# Editing an antibody against PM0519

The target is PM0519, a UPF0339 protein from Pasteurella multocida. Its site spans strands, loops and the start of a helix, mixing charged, polar and hydrophobic side chains.

Target: MALGWYELKLAKDGQFMFNLKAANSQVILTSELYRSRSAAENGIASVQKNGLDEKNFEVRVAKNDKPYFVLKAKNHQEIGRSQYYSSSVSAKKGIVSVTKNAASTVIKDLTNEA

Starting antibody Fv: VH: QVQLVQSGAEVKKPGASVKVSCKASGYTFTNYGINWMRQAPGQGLEWMGWIDPKSGITKYADKFQGRVTFTLDTSISTAYMELSRLRSDDTAVYYCARTFNDDKVLGYWGQGTLVTVSS VL: DVVMTQSPLSLPVTLGQPASISCRSSQSLEAFNGHTYLHWYLQKPGQSPQLLIYKVSNRASGVPDRFSGSGSGTDFTLKISRVEAEDVGVYYCMQSREFPDTFGQGTKLEIK

Predicted complex (target, then binder):
């Protein structure tokens, strides 16, 4: 069973961000934007730690009626969020995918790519 | 305890440059971003930009692009702001600040450095 | 640039009475991750600014609980439940949602 990986990237404005991808390359969790590399790396570590337990996830419904989920650290800070899903069932399957992949130690550093 | 100590006041003529230092202590220097602000006499605060000490990546507000440079000396935990081609309206107190528990929040500020530009 | 507008700009208050400061942004400060990047700073006379409230309603360490923040979207409020002499200074709201980071004009709180 192949694990996914994290991708550390620069956004267009020079801030750092990361994605957690499943083995099929689908993005299953997206970070906030960070102004330091160290903050983004700490965010990845927080997902690796907190993303294993479904209790740390919360399903929400956006104004457009689409469900999504967020992952929280123990201090209740949101550390990542999902795409929008078509149903709450699909969103819950997405949570399970994060719990299966969060422990990955594979981090691809894409911050040097033009 | 986190502390940011800035260099002393400067008096400059128009057209000169100034370099303000910001020495950090009480934490791991490369783990937190440094932001620069200024405050003209009797005026509000103005954000100038930031530098990430770990990567060296900088962001400058458009107003200062081309005149300001942020640099670091990580061996002495010090950040620098250099402003060139000074004008009288650059007279201000310049502040460095370290981020807080969120890197978009300015939690710890230096004492400020008065730069006076006069002919 | 996001324009931050504070009201009032001058706020004389009687000791022990409440105070309220409004801050409005020209666009929503809510980020994709669900956080709202609106912060409050106090600059006491002759001092550097100090963080009071971050991300709308979170008090910084050591800030008395008589200070509270609220709001959402573009409209935000800082409240002081009972003004004390040490609260004198200029209050700034600040957004860090969009580059460049911007401050409000400041609200000067004085004891009358």
């Amino acid at each position: 069973m192949a694990l996914g990986w994290y991708e550390l990237k620069l956004a267009k404005d020079g801030q750092f961000m990361f994605n957690l991808k499943a083995a099929n390359s689908q993005v299953i969790l997206t970070s906030e934007l960070y102004r330091s590399r160290s903050a983004a790396e700490n965010g990845i570590a927080s997902v690796q730690k907190n993303g294993l337990d479904e209790k740390n996830f919360e399903v929400r419904v956006a104004k457009n009626d689409k469900p999504y989920f967020v992952l929280k650290a123990k201090n209740h800070q949101e550390i990542g969020r999902s795409q929008y899903y078509s149903s709450s069932v699909s969103a819950k399957k997405g949570i399970v995918s994060v719990t299966k992949n969060a422990a990955s130690t594979v981090i691809k550093d894409l911050t040097n790519e033009a | 305890q986190v502390q940011l100590v800035q260099s002393g006041a400067e008096v400059k003529k128009p057209g000169a440059s100034v370099k303000v230092s910001c020495k950090a202590s009480g934490y791991t220097f490369t783990n937190y971003g440094i932001n620069w602000m200024r405050q003209a006499p009797g005026q509000g605060l103005e954000w100038m930009g930031w530098i990430d000490p770990k990567s060296g990546i900088t962001k400058y507000a458009d107003k200062f692009q081309g005149r300001v440079t942020f640099t670091l000396d990580t061996s002495i935990s010090t950040a620098y702001m250099e402003l060139s081609r000074l004008r009288s309206d650059d007279t201000a107190v310049y502040y460095c600040a370290r981020t807080f528990n969120d890197d978009k929040v300015l939690g710890y500020w230096g004492q400020g450095t008065l730069v006076t530009v006069s002919s | 640039d996001v324009v931050m507008t504070q009201s009032p700009l001058s706020l004389p208050v009687t000791l022990g009475q409440p105070a309220s400061i409004s801050c409005r942004s020209s666009q929503s400060l809510e980020a994709f991750n669900g956080h709202t990047y609106l912060h409050w700073y106090l600059q006491k006379p002759g001092q550097s600014p100090q963080l009071l409230i971050y991300k709308v309603s979170n008090r910084a360490s050591g800030v008395p609980d008589r200070f509270s923040g609220s709001g959402s979207g573009t409209d935000f409020t800082l409240k002081i439940s009972r003004v004390e002499a040490e609260d004198v200074g200029v209050y700034y709201c600040m957004q860090s949602r969009e580059f460049p980071d911007t401050f409000g004009q400041g609200t000067k709180l004085e004891i009358k």

Every structure and binding outcome here comes from computation rather than experiment. Numbering is sequential along each chain, antibody residues are marked heavy or light, and the baseline is the best design so far.

## Heavy Asn101Asp

Does heavy Asn101Asp cost any predicted binding? Yes, so the baseline stays. The CDR-H3 asparagine has no steady target contact and the mutant cannot be placed reliably, leaving the loss unexplained.

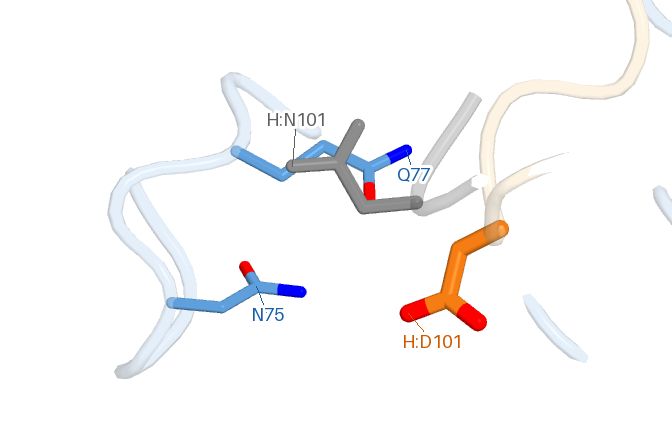
Heavy Asn101Asp overlaid near target Asn75 and Gln77, with the old side chain gray, the new orange and target residues blue. Dashes in these pictures mark polar contacts in a single prediction; a bond that most other predictions lack is treated as absent in the text.

## Heavy Asn31Ala/Lys54Asn

Is heavy Asn31Ala/Lys54Asn predicted to bind worse than the baseline? Yes, far worse, with no dependable pose. Heavy Asn31 only grazes the target, while heavy Lys54 lies against target Arg37 and Ser38 and salt-bridges Glu41. Losing the lysine may matter, but neither edit is isolated.

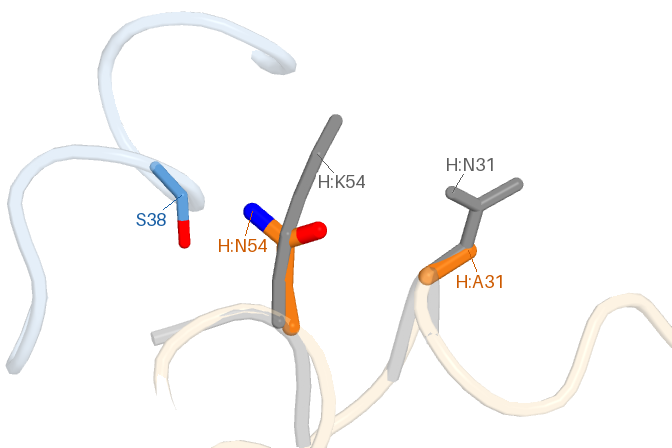
Heavy Asn31Ala/Lys54Asn overlaid near target Ser38.

## Heavy Ile57Val, light Ala31Glu/Phe32Tyr/Phe99Met

Would heavy Ile57Val with light Ala31Glu/Phe32Tyr/Phe99Met hurt binding? No, it is predicted to help slightly, and becomes the baseline.

Heavy Val57 keeps the hydrophobic contact with target Leu10 and Phe16, and light Met99 still meets target Asp13, Gln15 and Arg35. Light Tyr32 stays against target Arg81 but loses a backbone hydrogen bond, while light 31 remains unengaged. Heavy Ser55 gains target Phe16. No single edit can take the credit.

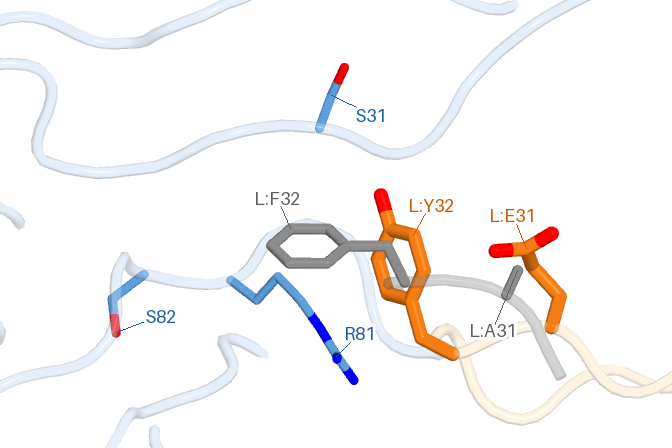
Light Ala31Glu/Phe32Tyr with target Ser31, Arg81 and Ser82.

## Heavy Asp103Asn

Does heavy Asp103Asn cost anything? Yes, predicted binding falls sharply, and the pose becomes uncertain. The aspartate rests against target Tyr34, Arg35 and Ala39 and hydrogen-bonds to the Arg35 backbone. A neutral amide is a weaker acceptor, which may explain the loss.

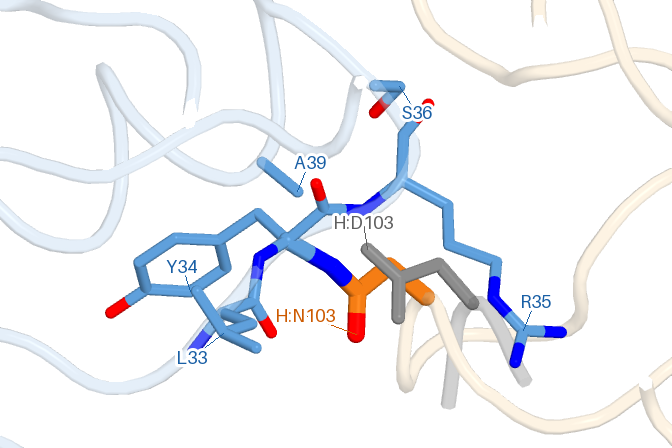
Heavy Asp103Asn with target Tyr34, Arg35, Ser36 and Ala39.

## Heavy Asn31Asp, light Asn33Asp

Is heavy Asn31Asp with light Asn33Asp a weaker binder? Yes, it is predicted to be worse. Heavy 31 still just brushes target Ser38. Light 33 trades its hydrogen bond to target Glu32 for a like-charge approach, and repulsion may outweigh new contacts with target Gln77 and Glu78.

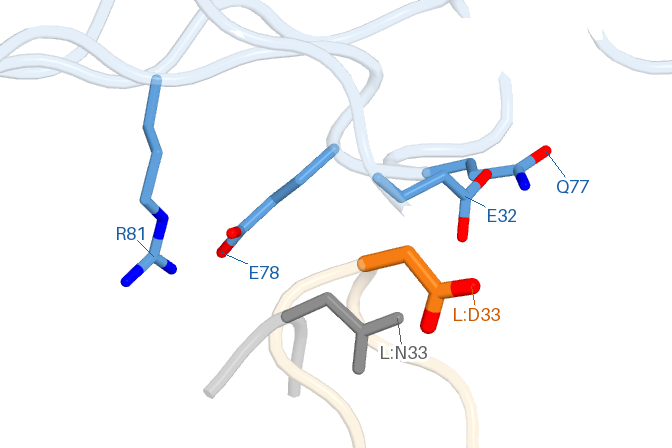
Light Asn33Asp with target Glu32, Gln77, Glu78 and Arg81.

## Heavy Asp102Gly

Would heavy Asp102Gly hurt binding? No, it is predicted to help, and is carried forward. The aspartate has no steady contact, whereas glycine forms a backbone-to-backbone hydrogen bond with target Arg35, perhaps because CDR-H3 can bend more freely.

The pose shifts: heavy Asn31 and Asn35 gain hydrogen bonds to target Ser36 and Arg35 respectively, while heavy Lys54 loses its salt bridge.

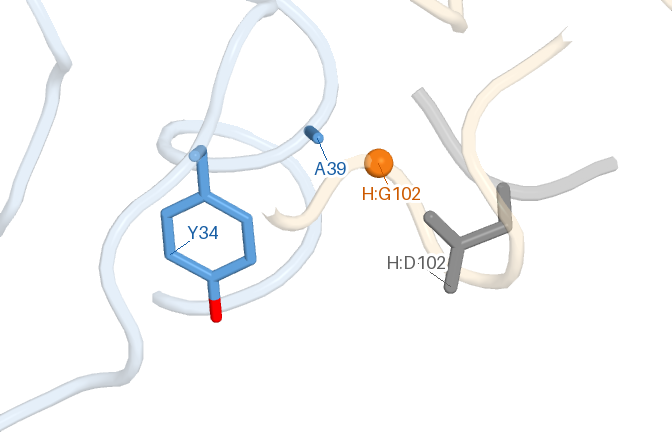
Heavy Asp102Gly with target Tyr34 and Ala39.

## Heavy Asn31Asp/Val57Ile, light Glu31Lys/Asn33Asp

Does heavy Asn31Asp/Val57Ile with light Glu31Lys/Asn33Asp cost predicted binding? Yes, a great deal, and no reliable pose emerges. The replaced residues touch target Ser36, Ser38, Phe16 and Leu33, among others. Both aspartates appear in an earlier loss and may contribute again.

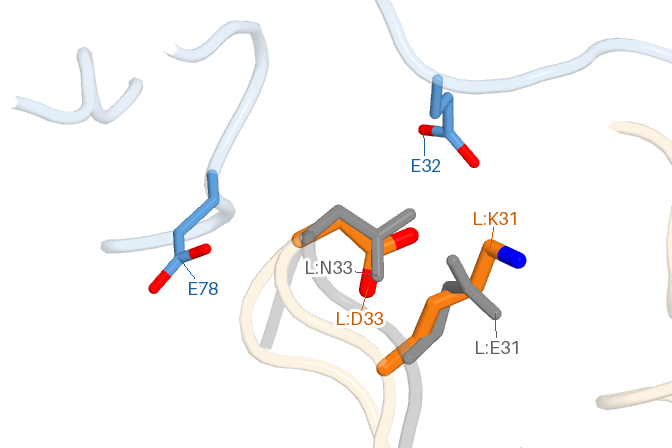
Light Glu31Lys/Asn33Asp overlaid near target Glu32 and Glu78.

## Heavy Asn31Gly/Phe100Arg

Is heavy Asn31Gly/Phe100Arg worse than the baseline? Yes, modelled binding drops. Glycine keeps the backbone hydrogen bond to target Ser36, and neither residue at heavy 100 makes steady contact. The effect may be indirect, since the pose moves and heavy Asn35 loses its bond to target Arg35.

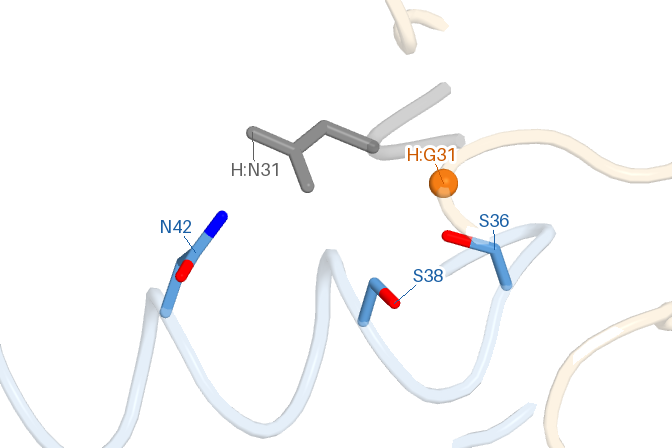
Heavy Asn31Gly with target Ser36, Ser38 and Asn42.

## Heavy Asn31Gly/Asn101Asp

Would heavy Asn31Gly/Asn101Asp hurt binding? Yes, it is predicted to hurt badly. In a shifted pose, heavy 31 leaves target Ser36 and Ser38. Heavy 101 adds a hydrogen bond to its contact with target Gln77, but sits near target Glu32, which may repel it.

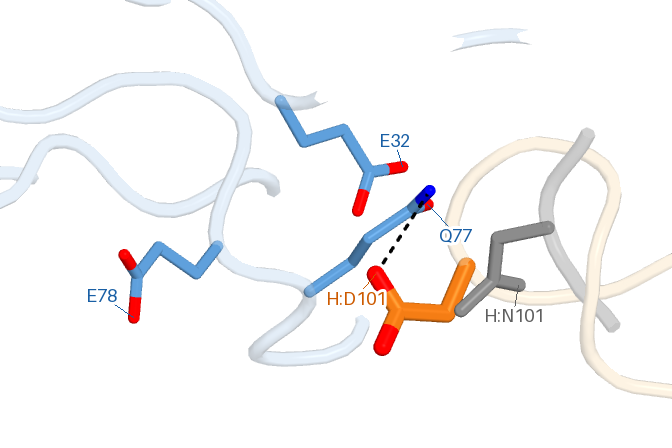
Heavy Asn101Asp with target Glu32, Gln77 and Glu78.

## Heavy Asn31Gln, light Tyr32Leu

Does heavy Asn31Gln with light Tyr32Leu cost anything? Yes, the predicted loss is large. Heavy 31 moves from target Ser36 toward Ala39 and Asn42, and light 32 loses its packing against target Met17. Either the longer amide or the missing ring could be responsible.

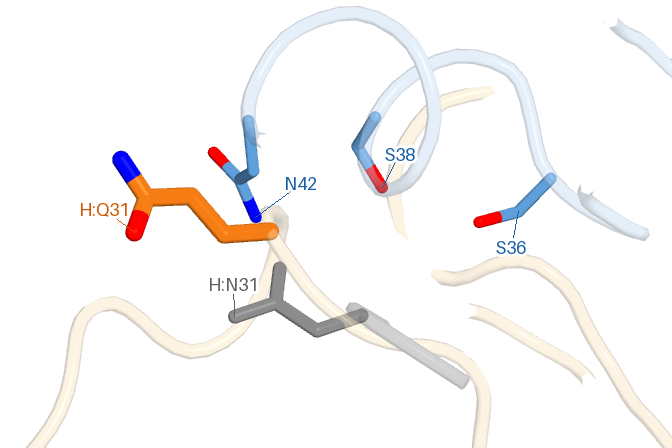
Heavy Asn31Gln with target Ser36, Ser38 and Asn42.

## Heavy Asn31His/Asn35Glu/Asn101Ser, light Asn33Met

Is heavy Asn31His/Asn35Glu/Asn101Ser with light Asn33Met worse at binding? No, predictions are comparable, and the baseline stays. As the pose shifts, heavy His31 moves to target Asn42 and heavy Glu35 only grazes target Arg35. Heavy Ser101 hydrogen-bonds to target Gln77, and light Met33 settles against target Thr30 and Arg81. Gains and losses seem to cancel.

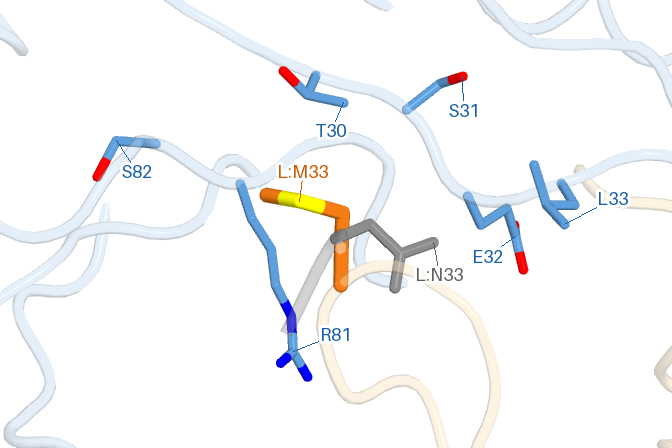
Light Asn33Met with target Thr30, Glu32 and Arg81.

## Heavy Asn31Gly

Would heavy Asn31Gly alone hurt binding? No real effect is predicted, and the baseline stays. The bond to target Ser36 uses the antibody's backbone, so glycine keeps it. This suggests that the earlier losses with this glycine depend on its partner edits.

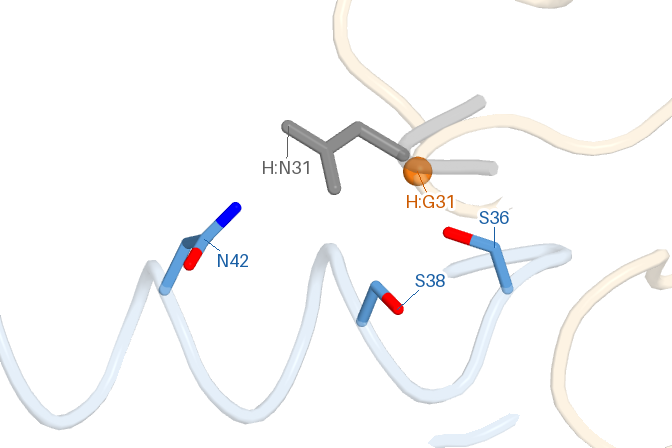
Heavy Asn31Gly with target Ser36, Ser38 and Asn42.

## Heavy Lys59Ile

Does heavy Lys59Ile cost predicted binding? Yes, it does. Both side chains touch target Asp13 from CDR-H2, but a positive lysine probably suits that acid better than a hydrophobic isoleucine.

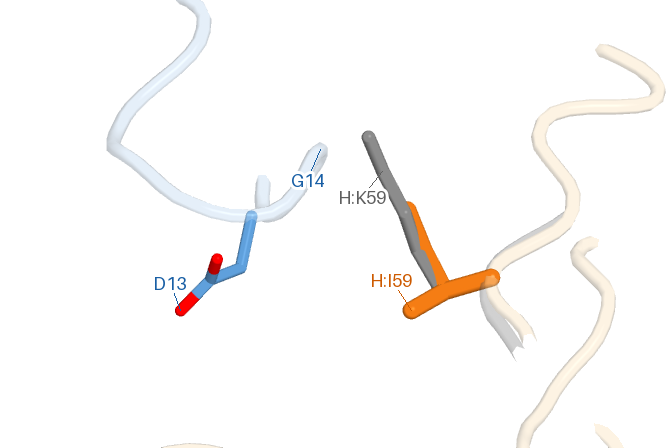
Heavy Lys59Ile with target Asp13 and Gly14.

## Heavy Phe100Arg/Asn101Asp

Is heavy Phe100Arg/Asn101Asp worse than the baseline? No, it is predicted to bind better, and both edits are kept. Heavy 100 still lacks steady contact, and heavy 101 leaves target Gln77 to skim Ser36 and Ala39. In the new pose, heavy Trp50 gains target Phe16 and a bond to the Arg35 backbone.

Each edit appears in losing mutants without the other. Their opposite charges may jointly reshape CDR-H3, though the contacts do not establish this.

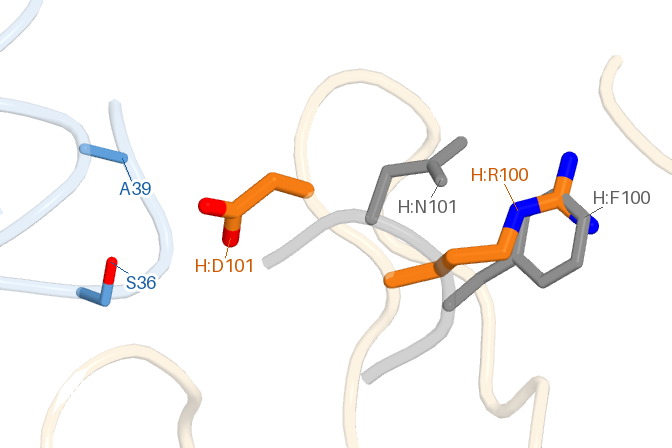
Heavy Phe100Arg/Asn101Asp overlaid near target Ser36 and Ala39.

## Heavy Asp52Ala, light Tyr32Asp/Met99Tyr/Asp101Ser

Would heavy Asp52Ala with light Tyr32Asp/Met99Tyr/Asp101Ser hurt binding? Yes, the predicted harm is severe, with no trustworthy pose. In the baseline, heavy Asp52 bonds to target Arg37's backbone, light Tyr32 lies against target Glu32, light Met99 covers target Asp13 to Gln15, and light Asp101 salt-bridges target Arg35. Disrupting any of these could contribute.

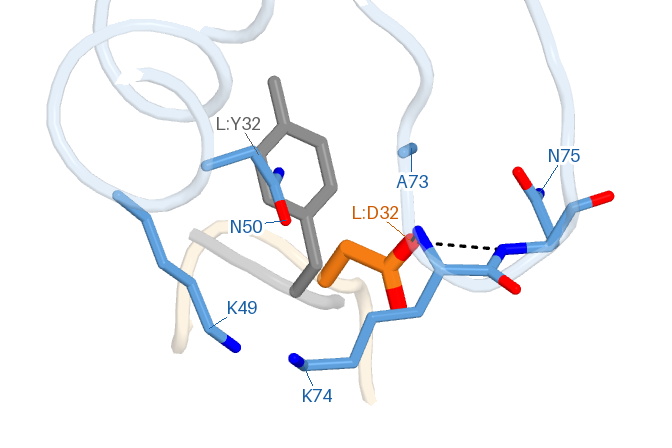
Light Tyr32Asp overlaid near target Lys49, Asn50 and Lys74.

## What this target wants

The best design carries heavy Ile57Val/Phe100Arg/Asn101Asp/Asp102Gly and light Ala31Glu/Phe32Tyr/Phe99Met. It has a confidently modelled interface and is predicted to bind far better than the start.

Final sequence: VH: QVQLVQSGAEVKKPGASVKVSCKASGYTFTNYGINWMRQAPGQGLEWMGWIDPKSGVTKYADKFQGRVTFTLDTSISTAYMELSRLRSDDTAVYYCARTRDGDKVLGYWGQGTLVTVSS VL: DVVMTQSPLSLPVTLGQPASISCRSSQSLEEYNGHTYLHWYLQKPGQSPQLLIYKVSNRASGVPDRFSGSGSGTDFTLKISRVEAEDVGVYYCMQSREMPDTFGQGTKLEIK

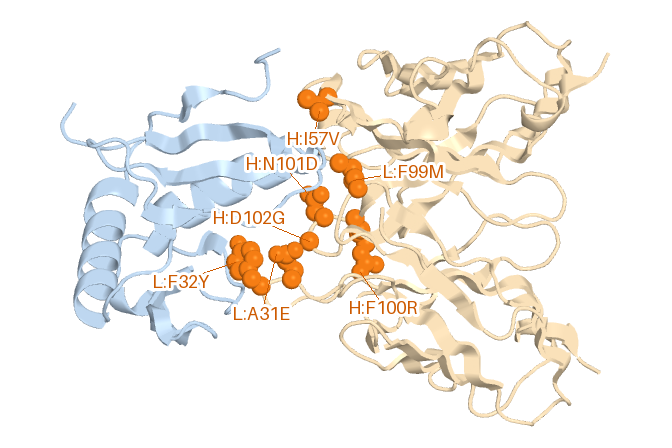
The final complex, with the target pale blue, the antibody pale orange and changed side chains as orange spheres.

The predictions favor surrounding target Arg35 with aromatic heavy Trp50, long heavy Lys104 and light Met99, and acidic light Asp101. Hydrophobic heavy Val57 covers target Leu10 and Phe16, charged heavy Asp52 and Lys54 engage the helix, and aromatic light Tyr32 meets target Glu32 and Arg81.

In CDR-H3, they favor glycine at heavy 102, and heavy Arg100 and Asp101 as a pair. Heavy 31 accepts asparagine or glycine. They disfavor acids close to target Glu32, isoleucine replacing heavy Lys59 and, at least before the loop is edited, asparagine replacing heavy Asp103.